Researcher: The target is the transcription elongation factor GreA/GreB C-terminal domain-containing protein from Azospirillaceae.

Target sequence: MSRAFVKESDAETEGPLPQVNGPLHVSAATVATWQEELAAADAEVAQLRGSDAPEDRQAMSSAKRRADLLRARLAAAVVVRPSGPAEEAGFGSVVVAEDETGRRWTFTLVGGEEADPADGRISWQSPLGEALVGGRVGDVVEWPRRGKALSLTIRSVSPN

Starting minibinder: QITAQELQRQANTFFRLFREFERLPASGSRRRRRLIQELRRLGRRLRYLLNFYGVSPGGQQQQQLSQQQIQRLSRAIQQGIRRLERFQ

Here is the predicted structure of the unmutated complex.
């Protein structure tokens, strides 16, 4: 019942997008992805422009909101290139590590806005990211987990 | 984001652990070997962070450290790293 009550004012109840504060440190690949998503959102707005159908106006409002967010992100984006010795993990590194049972884990160290743990993309400033930064092949690091911490041996460090 | 306060705290930890390492006997003990590995990782991590925030546009505003403070910390950390390379 309460959800149906909100429907008639969805476009009017959408608040302004949150301001993107400060620089967003991201990879070049992320900027490219955001540019593609912005182009798609702008194309959707253009395709729906002029329609009076309520579902099209709602879709256009959502696409415009998404486009505005992406423009704000791109304006705040600062592309970070890998720096430091190639054999040391840092922003943008792909790290393969092995736990005590022999299971291999692959992590990509990314910015907070780029994180997706399901795909192994972890923030370089997360607890695991902090443990990995500066790491070299052969180093043993602790992965602090909610349960038992895992000891990980770094097996490779490479650029993404 | 790491704050200037947190970055300084980690640097202080590095120097405290370095002093502890210097007090341990030169012959390799398990504690000494663990400590040198921790110091190496922390030193490399601090070097990375100081370089990252020192060269990033807006980085000084985010960490609230001056360029002079970043340069001074970077030199001290790099000196510590070089000293650690002589041990194994």
């Amino acid at each position: 019942m309460s959800r149906a009550f909100v429907k008639e004012s969805d476009a009017e109840t959408e608040g302004p997008l949150p301001q993107v504060n400060g620089p967003l440190h991201v990879s070049a690949a992320t900027v490219a992805t955001w540019q593609e998503e912005l182009a798609a959102a702008d194309a959707e707005v253009a395709q729906l422009r002029g329609s009076d159908a309520p579902e099209d106006r709602q879709a256009m409002s959502s696409a415009k909101r998404r486009a505005d967010l992406l423009r704000a992100r791109l304006a705040a984006a600062v592309v970070v290139r890998p720096s430091g010795p190639a054999e040391e993990a840092g922003f943008g590194s792909v790290v393969v590590a092995e736990d005590e049972t022999g299971r291999r884990w692959t992590f990509t160290l990314v910015g907070g806005e780029e994180a997706d743990p399901a795909d192994g993309r972890i923030s370089w400033q997360s607890p695991l990211g902090e443990a990995l930064v500066g790491g070299r092949v052969g180093d043993v690091v602790e992965w602090p987990r909610r349960g038992k911490a895992l000891s990980l041996t770094i097996r490779s460090v490479s650029p993404n | 984001q790491i704050t200037a306060q947190e970055l300084q705290r980690q640097a202080n930890t590095f120097f405290r652990l370095f002093r502890e390492f210097e007090r341990l006997p030169a012959s390799g003990s398990r504690r000494r070997r663990r400590l040198i590995q921790e110091l190496r990782r922390l030193g490399r991590r601090l070097r990375y962070l100081l370089n990252f925030y020192g060269v990033s546009p807006g980085g000084q505003q985010q960490q609230q450290l001056s360029q002079q403070q970043i340069q001074r910390l970077s030199r001290a950390i790099q000196q510590g790293i070089r000293r650690l390379e002589r041990f194994q």

Modeller: The structures and binding effects here, however plausible, are computed rather than measured.

Researcher: What would you expect from Leu49→Asn in the binder?

Modeller: Expect much weaker binding. Leu49, on the binder's second helix, packs against the target's Trp124, and with asparagine no reliable bound arrangement emerges. A polar amide is probably a poor replacement for a hydrocarbon against that aromatic ring.

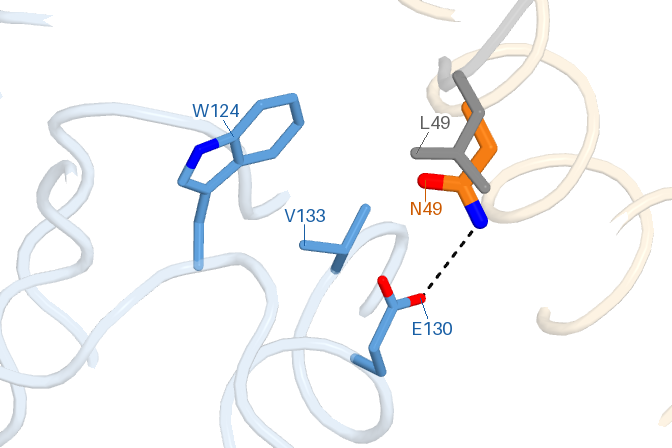
Leu49→Asn near the target's Trp124, Glu130 and Val133, with the old side chain gray, the new one orange and target residues blue. Dashes in these pictures mark polar contacts in a single prediction; the discussion ignores those that don't recur across predictions.

Researcher: Weaker or stronger: the binder with Arg47→Met?

Modeller: Far weaker, by prediction. Arg47, on the same helix, forms a salt bridge with the target's Glu88, though it also sits near the like-charged Arg136. The methionine variant has no dependable placement on the target, suggesting that the salt bridge is worth more than any relief from repulsion.

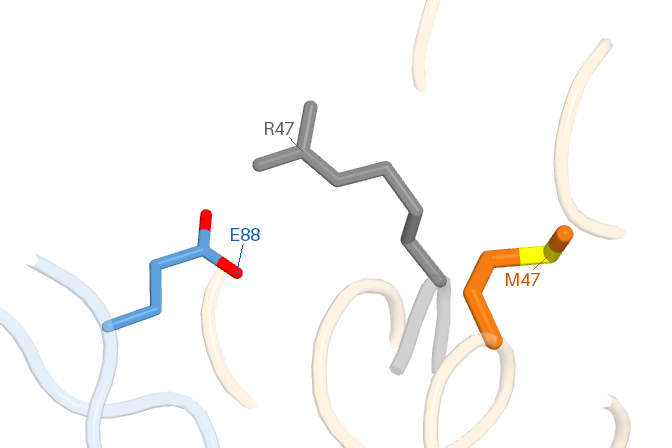
Arg47→Met beside the target's Glu88.

Researcher: Does the Ser56→Tyr variant lose affinity for the target?

Modeller: No, it gains a great deal of predicted affinity and becomes the running best. Ser56, at the end of the second helix, only grazes the target's His25. Tyrosine packs against the target's Val78 and Val80 and hydrogen-bonds to the backbone of Arg81, so it seems to fill a hydrophobic patch that serine leaves bare. The binder's Pro57 also gains a backbone hydrogen bond to His25, while its Arg45 and Gln62 stop packing on the target's Glu130 and Pro23, respectively.

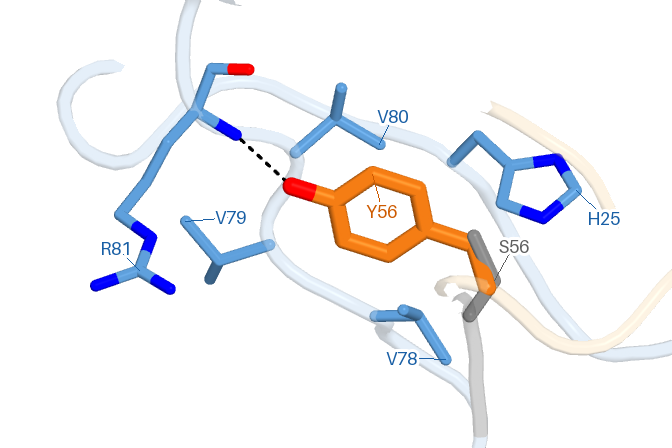
Ser56→Tyr with the target's His25, Val78, Val80 and Arg81.

Researcher: With Tyr56 carried forward, what would you expect from Arg45→Asn?

Modeller: Much weaker binding, most likely. The binder's Arg45 reaches from the second helix to hydrogen-bond with the backbone of the target's Glu130 and lie against Val133. With asparagine, the complex cannot be modelled convincingly. Its amide can donate hydrogen bonds, but is probably too short to do both jobs.

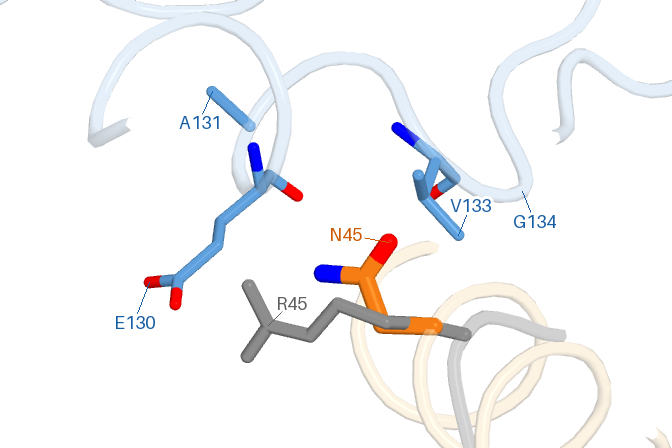
Arg45→Asn near the target's Glu130 and Val133.

Researcher: Is the binder weaker or stronger with Arg44→Glu?

Modeller: Far weaker in the prediction. Arg44, also on the second helix, packs against the target's Glu88, Gly134 and Arg136, hydrogen-bonds to the Gly134 backbone and forms a salt bridge with Asp139. The glutamate variant finds no trustworthy fit. Although Arg136 is positive, reversing the charge presumably sets up repulsion from Glu88 and Asp139 while sacrificing the hydrogen-bond donor.

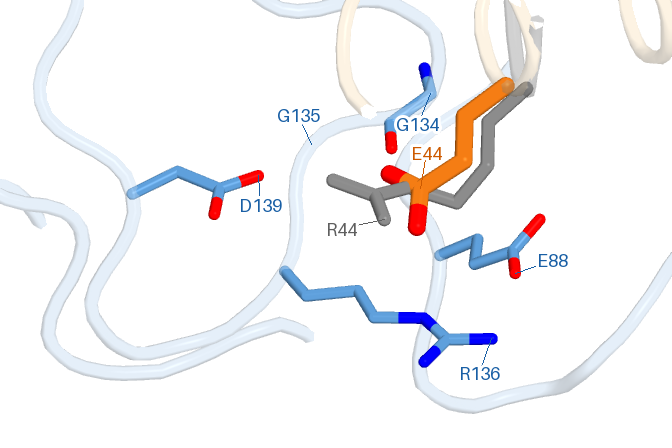
Arg44→Glu among the target's Glu88, Gly134, Arg136 and Asp139.

Researcher: Does Phe52→Val cost the binder affinity?

Modeller: Yes, much of the predicted affinity is lost. The binder's Phe52 extends from the second helix across the target's His25, Val80, Phe91 and Trp124, whereas valine reaches only Val80 and Trp124. The binder's Tyr53 also loses hold of Trp124 and Gln125, and Pro57 loses its hydrogen bond, though Ile2 picks up Trp124. Valine appears too small for this largely aromatic site, and its branching also suits a helix less well.

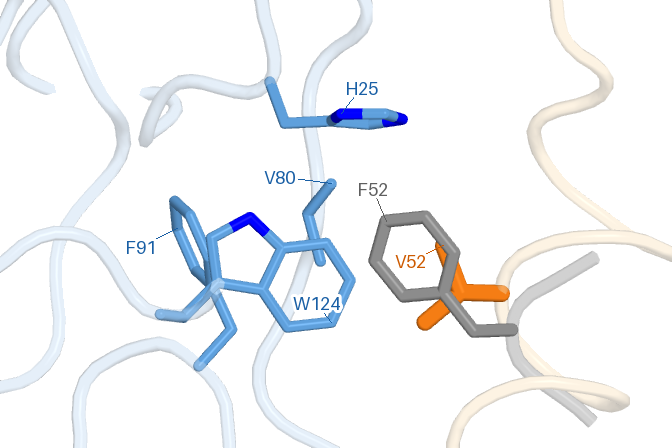
Phe52→Val with the target's His25, Val80, Phe91 and Trp124.

Researcher: What would you expect if Arg44→Gln were applied to the running best?

Modeller: Expect much weaker binding, with no credible docking arrangement. Glutamine is neutral and can donate hydrogen bonds, but cannot replace the salt bridge to the target's Asp139. Since it fares badly just as glutamate does, repulsion alone is an unlikely explanation. The position seems to need arginine's positive charge, its reach, or both.

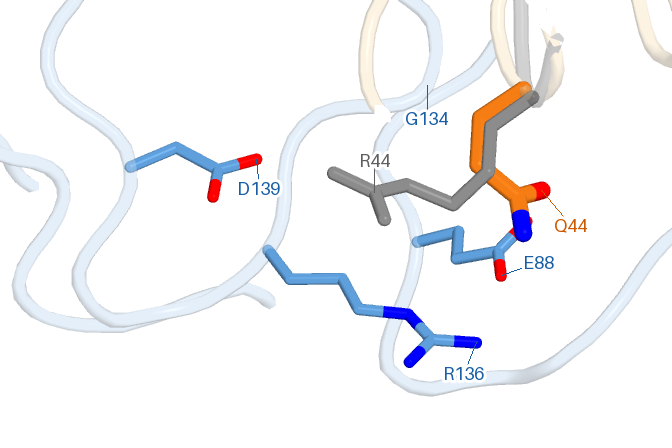
Arg44→Gln among the target's Glu88, Gly134, Arg136 and Asp139.

Researcher: Weaker or stronger with Tyr48→Met?

Modeller: Predicted to be much weaker. Tyr48, on the second helix, packs against the target's Gly90, Trp124 and Val133 and hydrogen-bonds to the Phe91 backbone. Methionine keeps Val133 but otherwise shifts to Glu88 and Ala89, without that hydrogen bond. The binder's Tyr53 also comes off Trp124, and its Glu6 ends up near the target's like-charged Glu130. A flexible hydrophobic chain apparently cannot stand in for the ring and its hydroxyl.

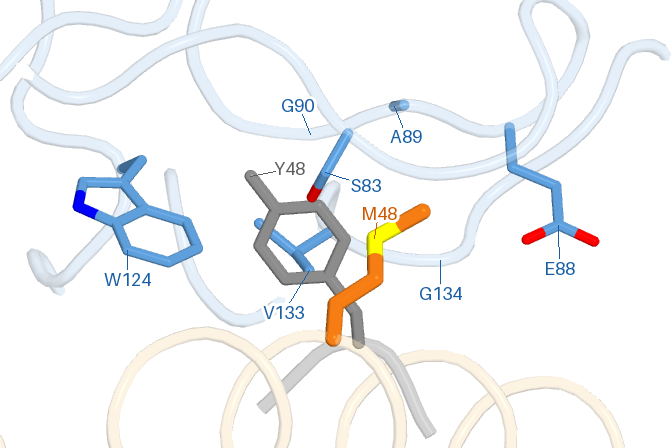
Tyr48→Met with the target's Glu88, Ala89, Gly90, Trp124 and Val133.

Researcher: Does the Tyr56→Phe variant lose affinity?

Modeller: Yes, predicted affinity drops, though less steeply than in the earlier losses. Phenylalanine still packs on the target's Val78 but loses Val80 and the hydrogen bond to the Arg81 backbone. The binder's Pro57 lets go of His25 and Val78, and its Tyr53 of Trp124. Only a hydroxyl has been removed, so that group probably anchors the ring in place.

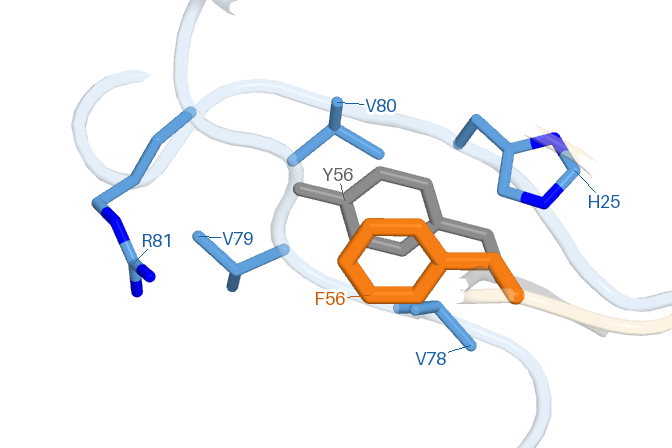
Tyr56→Phe with the target's Val78, Val80 and Arg81.

Researcher: What would you expect from Gln60→Val?

Modeller: Expect roughly unchanged binding. Gln60, in the binder loop after the second helix, makes a backbone-to-backbone hydrogen bond with the target's Gly22, while valine has no persistent contact. That bond seems to contribute little, and the running best keeps glutamine.

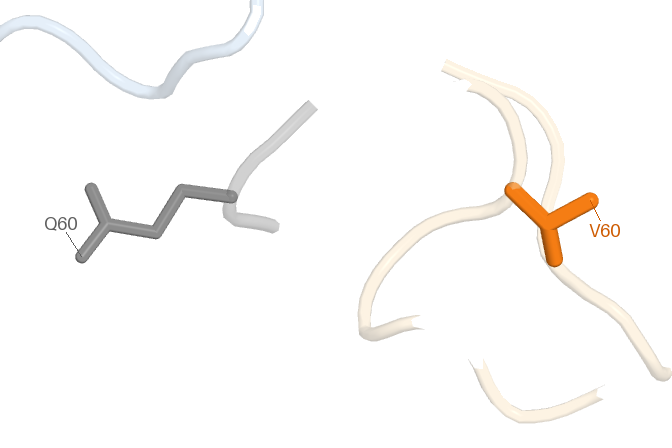
Gln60→Val in the binder, with no target residue close enough to draw.

Researcher: Would Tyr56→Trp make the binder weaker or stronger?

Modeller: Much weaker, as modelled. Tryptophan packs on the target's Pro23 and Val78, giving up Val80 and the Arg81 hydrogen bond. The binder's Arg41 gains a hydrogen bond to the target's Val140 backbone, but Tyr53 loses Trp124 and Gln125, and Pro57 loses His25. The larger ring probably cannot sit where tyrosine does, so extra hydrophobic surface is no help in itself.

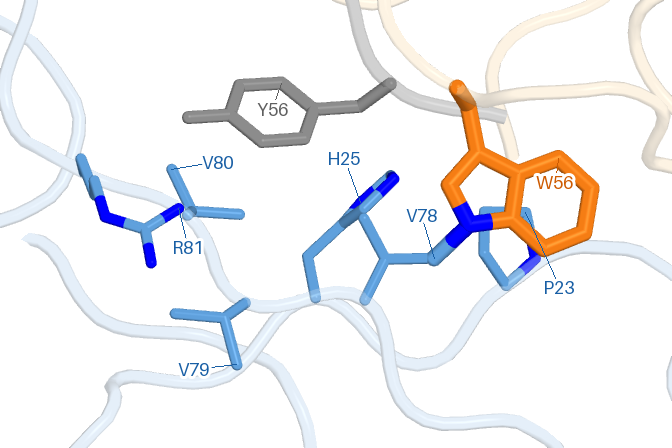
Tyr56→Trp with the target's Pro23, Val78, Val80 and Arg81.

Researcher: Is affinity lost with Pro57→Ala?

Modeller: No, predicted affinity rises, and this variant becomes the running best. Pro57, which opens the binder's loop, packs on the target's Val78 and makes a backbone hydrogen bond to His25; alanine makes no lasting contact. The binder's Ile2 gains packing on the target's Trp124, while Tyr53 loses Trp124 and Gln125. These contacts do not explain the improvement. Removing proline's rigid ring might let the helix end settle more comfortably, but that is conjecture.

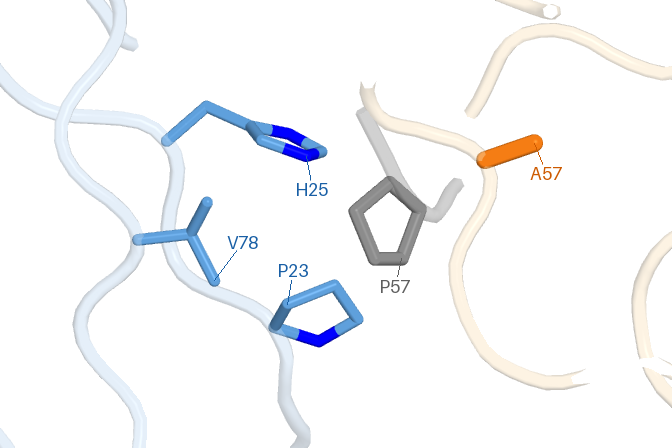
Pro57→Ala near the target's Pro23, His25 and Val78.

Researcher: With Tyr56 and Ala57 both in place, what would you expect from Gln60→His?

Modeller: About the same binding, probably. In this running best, Gln60 no longer has a steady contact with the target, and histidine makes none either. Together with the valine result, that suggests a tolerant loop position. Glutamine stays.

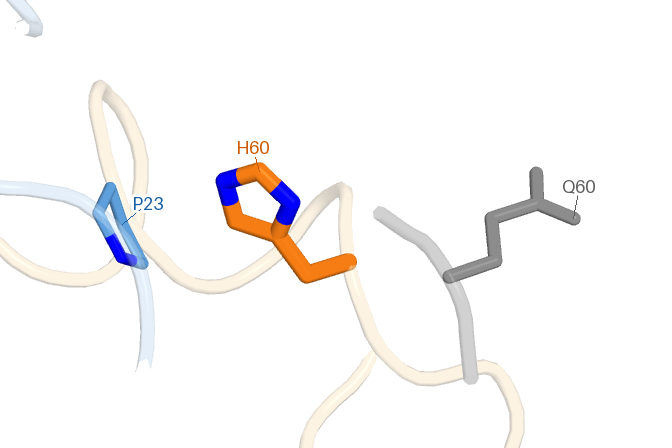
Gln60→His near the target's Pro23.

Researcher: Weaker or stronger: the binder with Tyr48→Trp?

Modeller: Far weaker, the prediction says. Tryptophan keeps the packing on the target's Gly90, Trp124 and Val133 and adds Phe91, but the hydrogen bond to the Phe91 backbone disappears. Methionine lacks that bond too, so the site probably wants tyrosine's particular shape and hydroxyl position. Touching more of the target does not compensate.

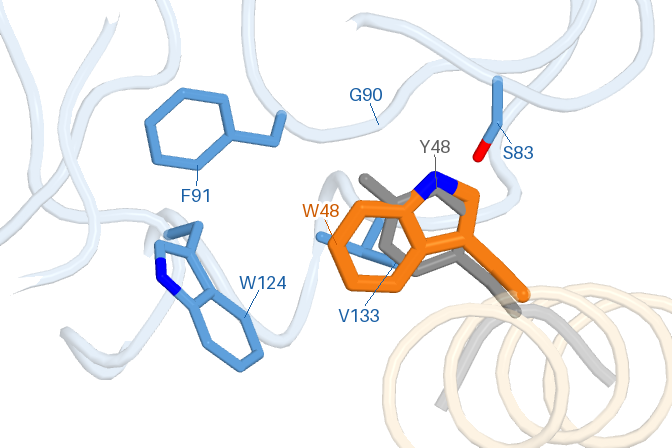
Tyr48→Trp with the target's Gly90, Phe91, Trp124 and Val133.

Researcher: Does the Ile2→Val variant lose affinity?

Modeller: No, predicted affinity is preserved. Ile2, in the loop at the binder's N-terminus, packs on the target's Trp124, and valine does the same. This contact seems not to need isoleucine's extra carbon, but with nothing gained the substitution is not carried forward.

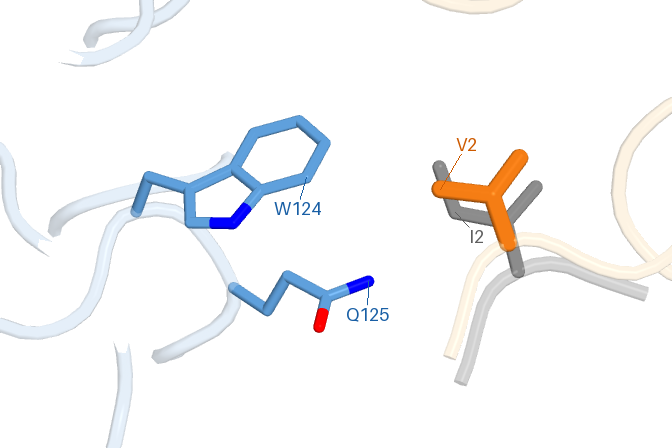
Ile2→Val beside the target's Trp124 and Gln125.

Researcher: What would you expect if the binder carried Gln37→Arg?

Modeller: Expect little change in binding. Position 37 lies on the second helix, ahead of the stretch that grips the target, and neither side chain makes a sustained contact. The target's Asp139 is nearby, but no stable salt bridge forms, so the added charge appears to go unused. The running best stands.

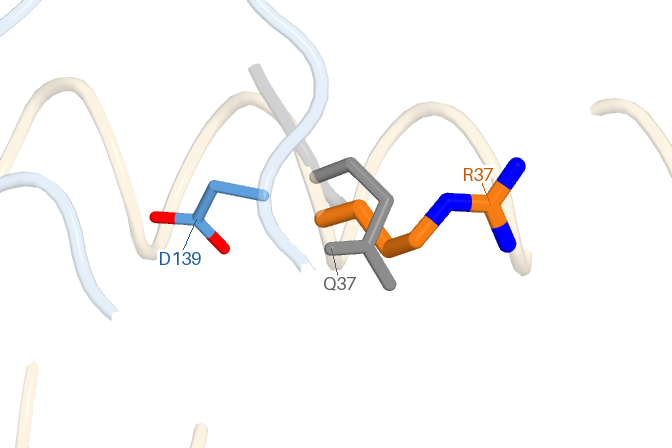
Gln37→Arg near the target's Asp139.

Researcher: Is the binder weaker or stronger with Arg86→Gln?

Modeller: Neither, by prediction. Arg86 sits on the binder's third helix, away from the target, and glutamine stays out of contact too. Unlike the charges at the interface, this one seems dispensable, though removing it brings no benefit and arginine is retained.

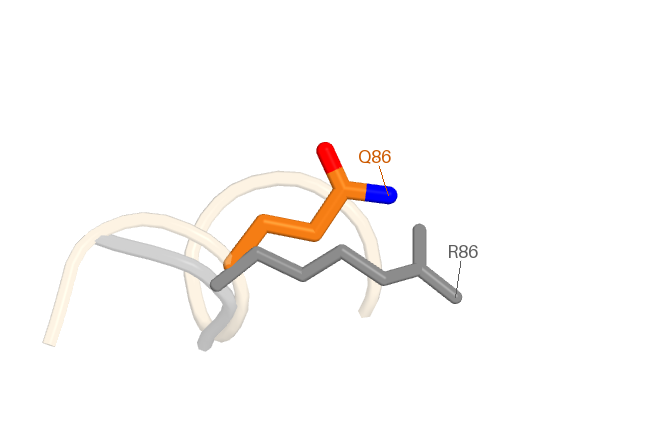
Arg86→Gln in the binder, with no target residue near enough to draw.

Researcher: Does Tyr56→Gln lower the affinity?

Modeller: Yes, the predicted loss is large. Glutamine keeps a hydrogen bond to the target's Arg81 backbone and adds one to Ser83, but no longer packs on Val78 or Val80. The binder's Ile2 loses Trp124, while its Gln62 regains the target's Pro23. Hydrogen bonds alone appear insufficient here: of the residues tried, only tyrosine both covers the two valines and bonds to Arg81.

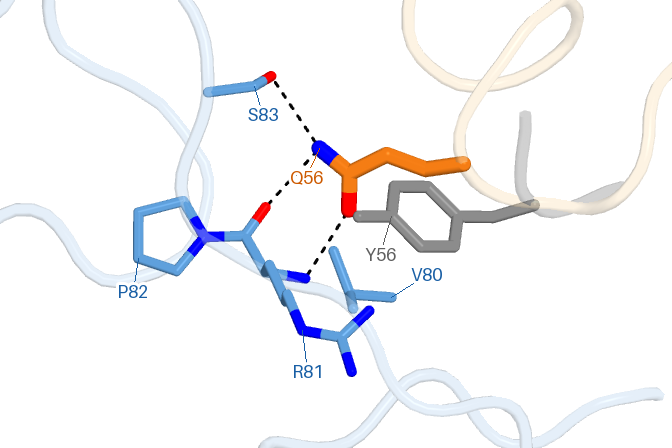
Tyr56→Gln with the target's Val80, Arg81 and Ser83.

Researcher: Which design is best overall?

Modeller: The one carrying Ser56→Tyr/Pro57→Ala. It is predicted to bind far better than the starting design, with a confidently modelled interface.

Final sequence: QITAQELQRQANTFFRLFREFERLPASGSRRRRRLIQELRRLGRRLRYLLNFYGVYAGGQQQQQLSQQQIQRLSRAIQQGIRRLERFQ

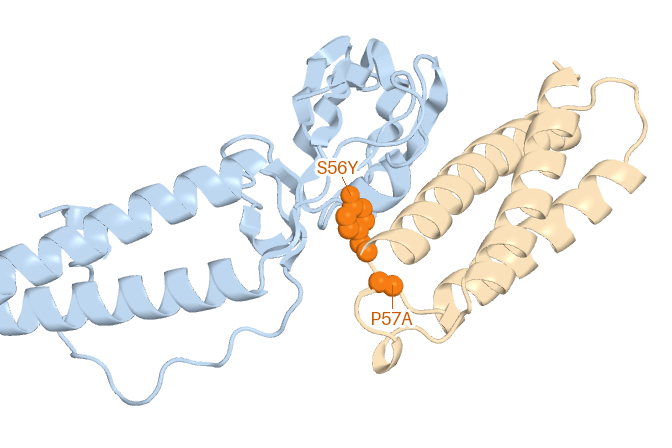
The final complex, with the target pale blue, the binder pale orange and the side chains from Ser56→Tyr/Pro57→Ala as orange spheres.

Researcher: What does this target want from a binder?

Modeller: The predictions favor a helix with an arginine-rich stretch leading into a largely aromatic one. They favor Arg44 for the target's Asp139 and Gly134 backbone, Arg45 for the Glu130 backbone and Val133, and Arg47 for Glu88. The binder's Arg41 also contacts Asp139 and Val140, though its importance is untested.

Around the target's Trp124, they favor the binder's hydrophobic Leu49, the full ring of Phe52, and Tyr48 with its hydrogen bond to the Phe91 backbone. Position 56 likewise does best with tyrosine, packing on the target's Val78 and Val80 while bonding to the Arg81 backbone, and alanine is preferred to proline just after it.

They argue against neutralizing the arginines at 44, 45 and 47, reversing the charge at 44, making 49 polar, shrinking 52, or trading either key tyrosine for something bulkier or able to do only half its job. Binder positions 2, 37, 60 and 86 tolerate the substitutions tried, without predicted gain.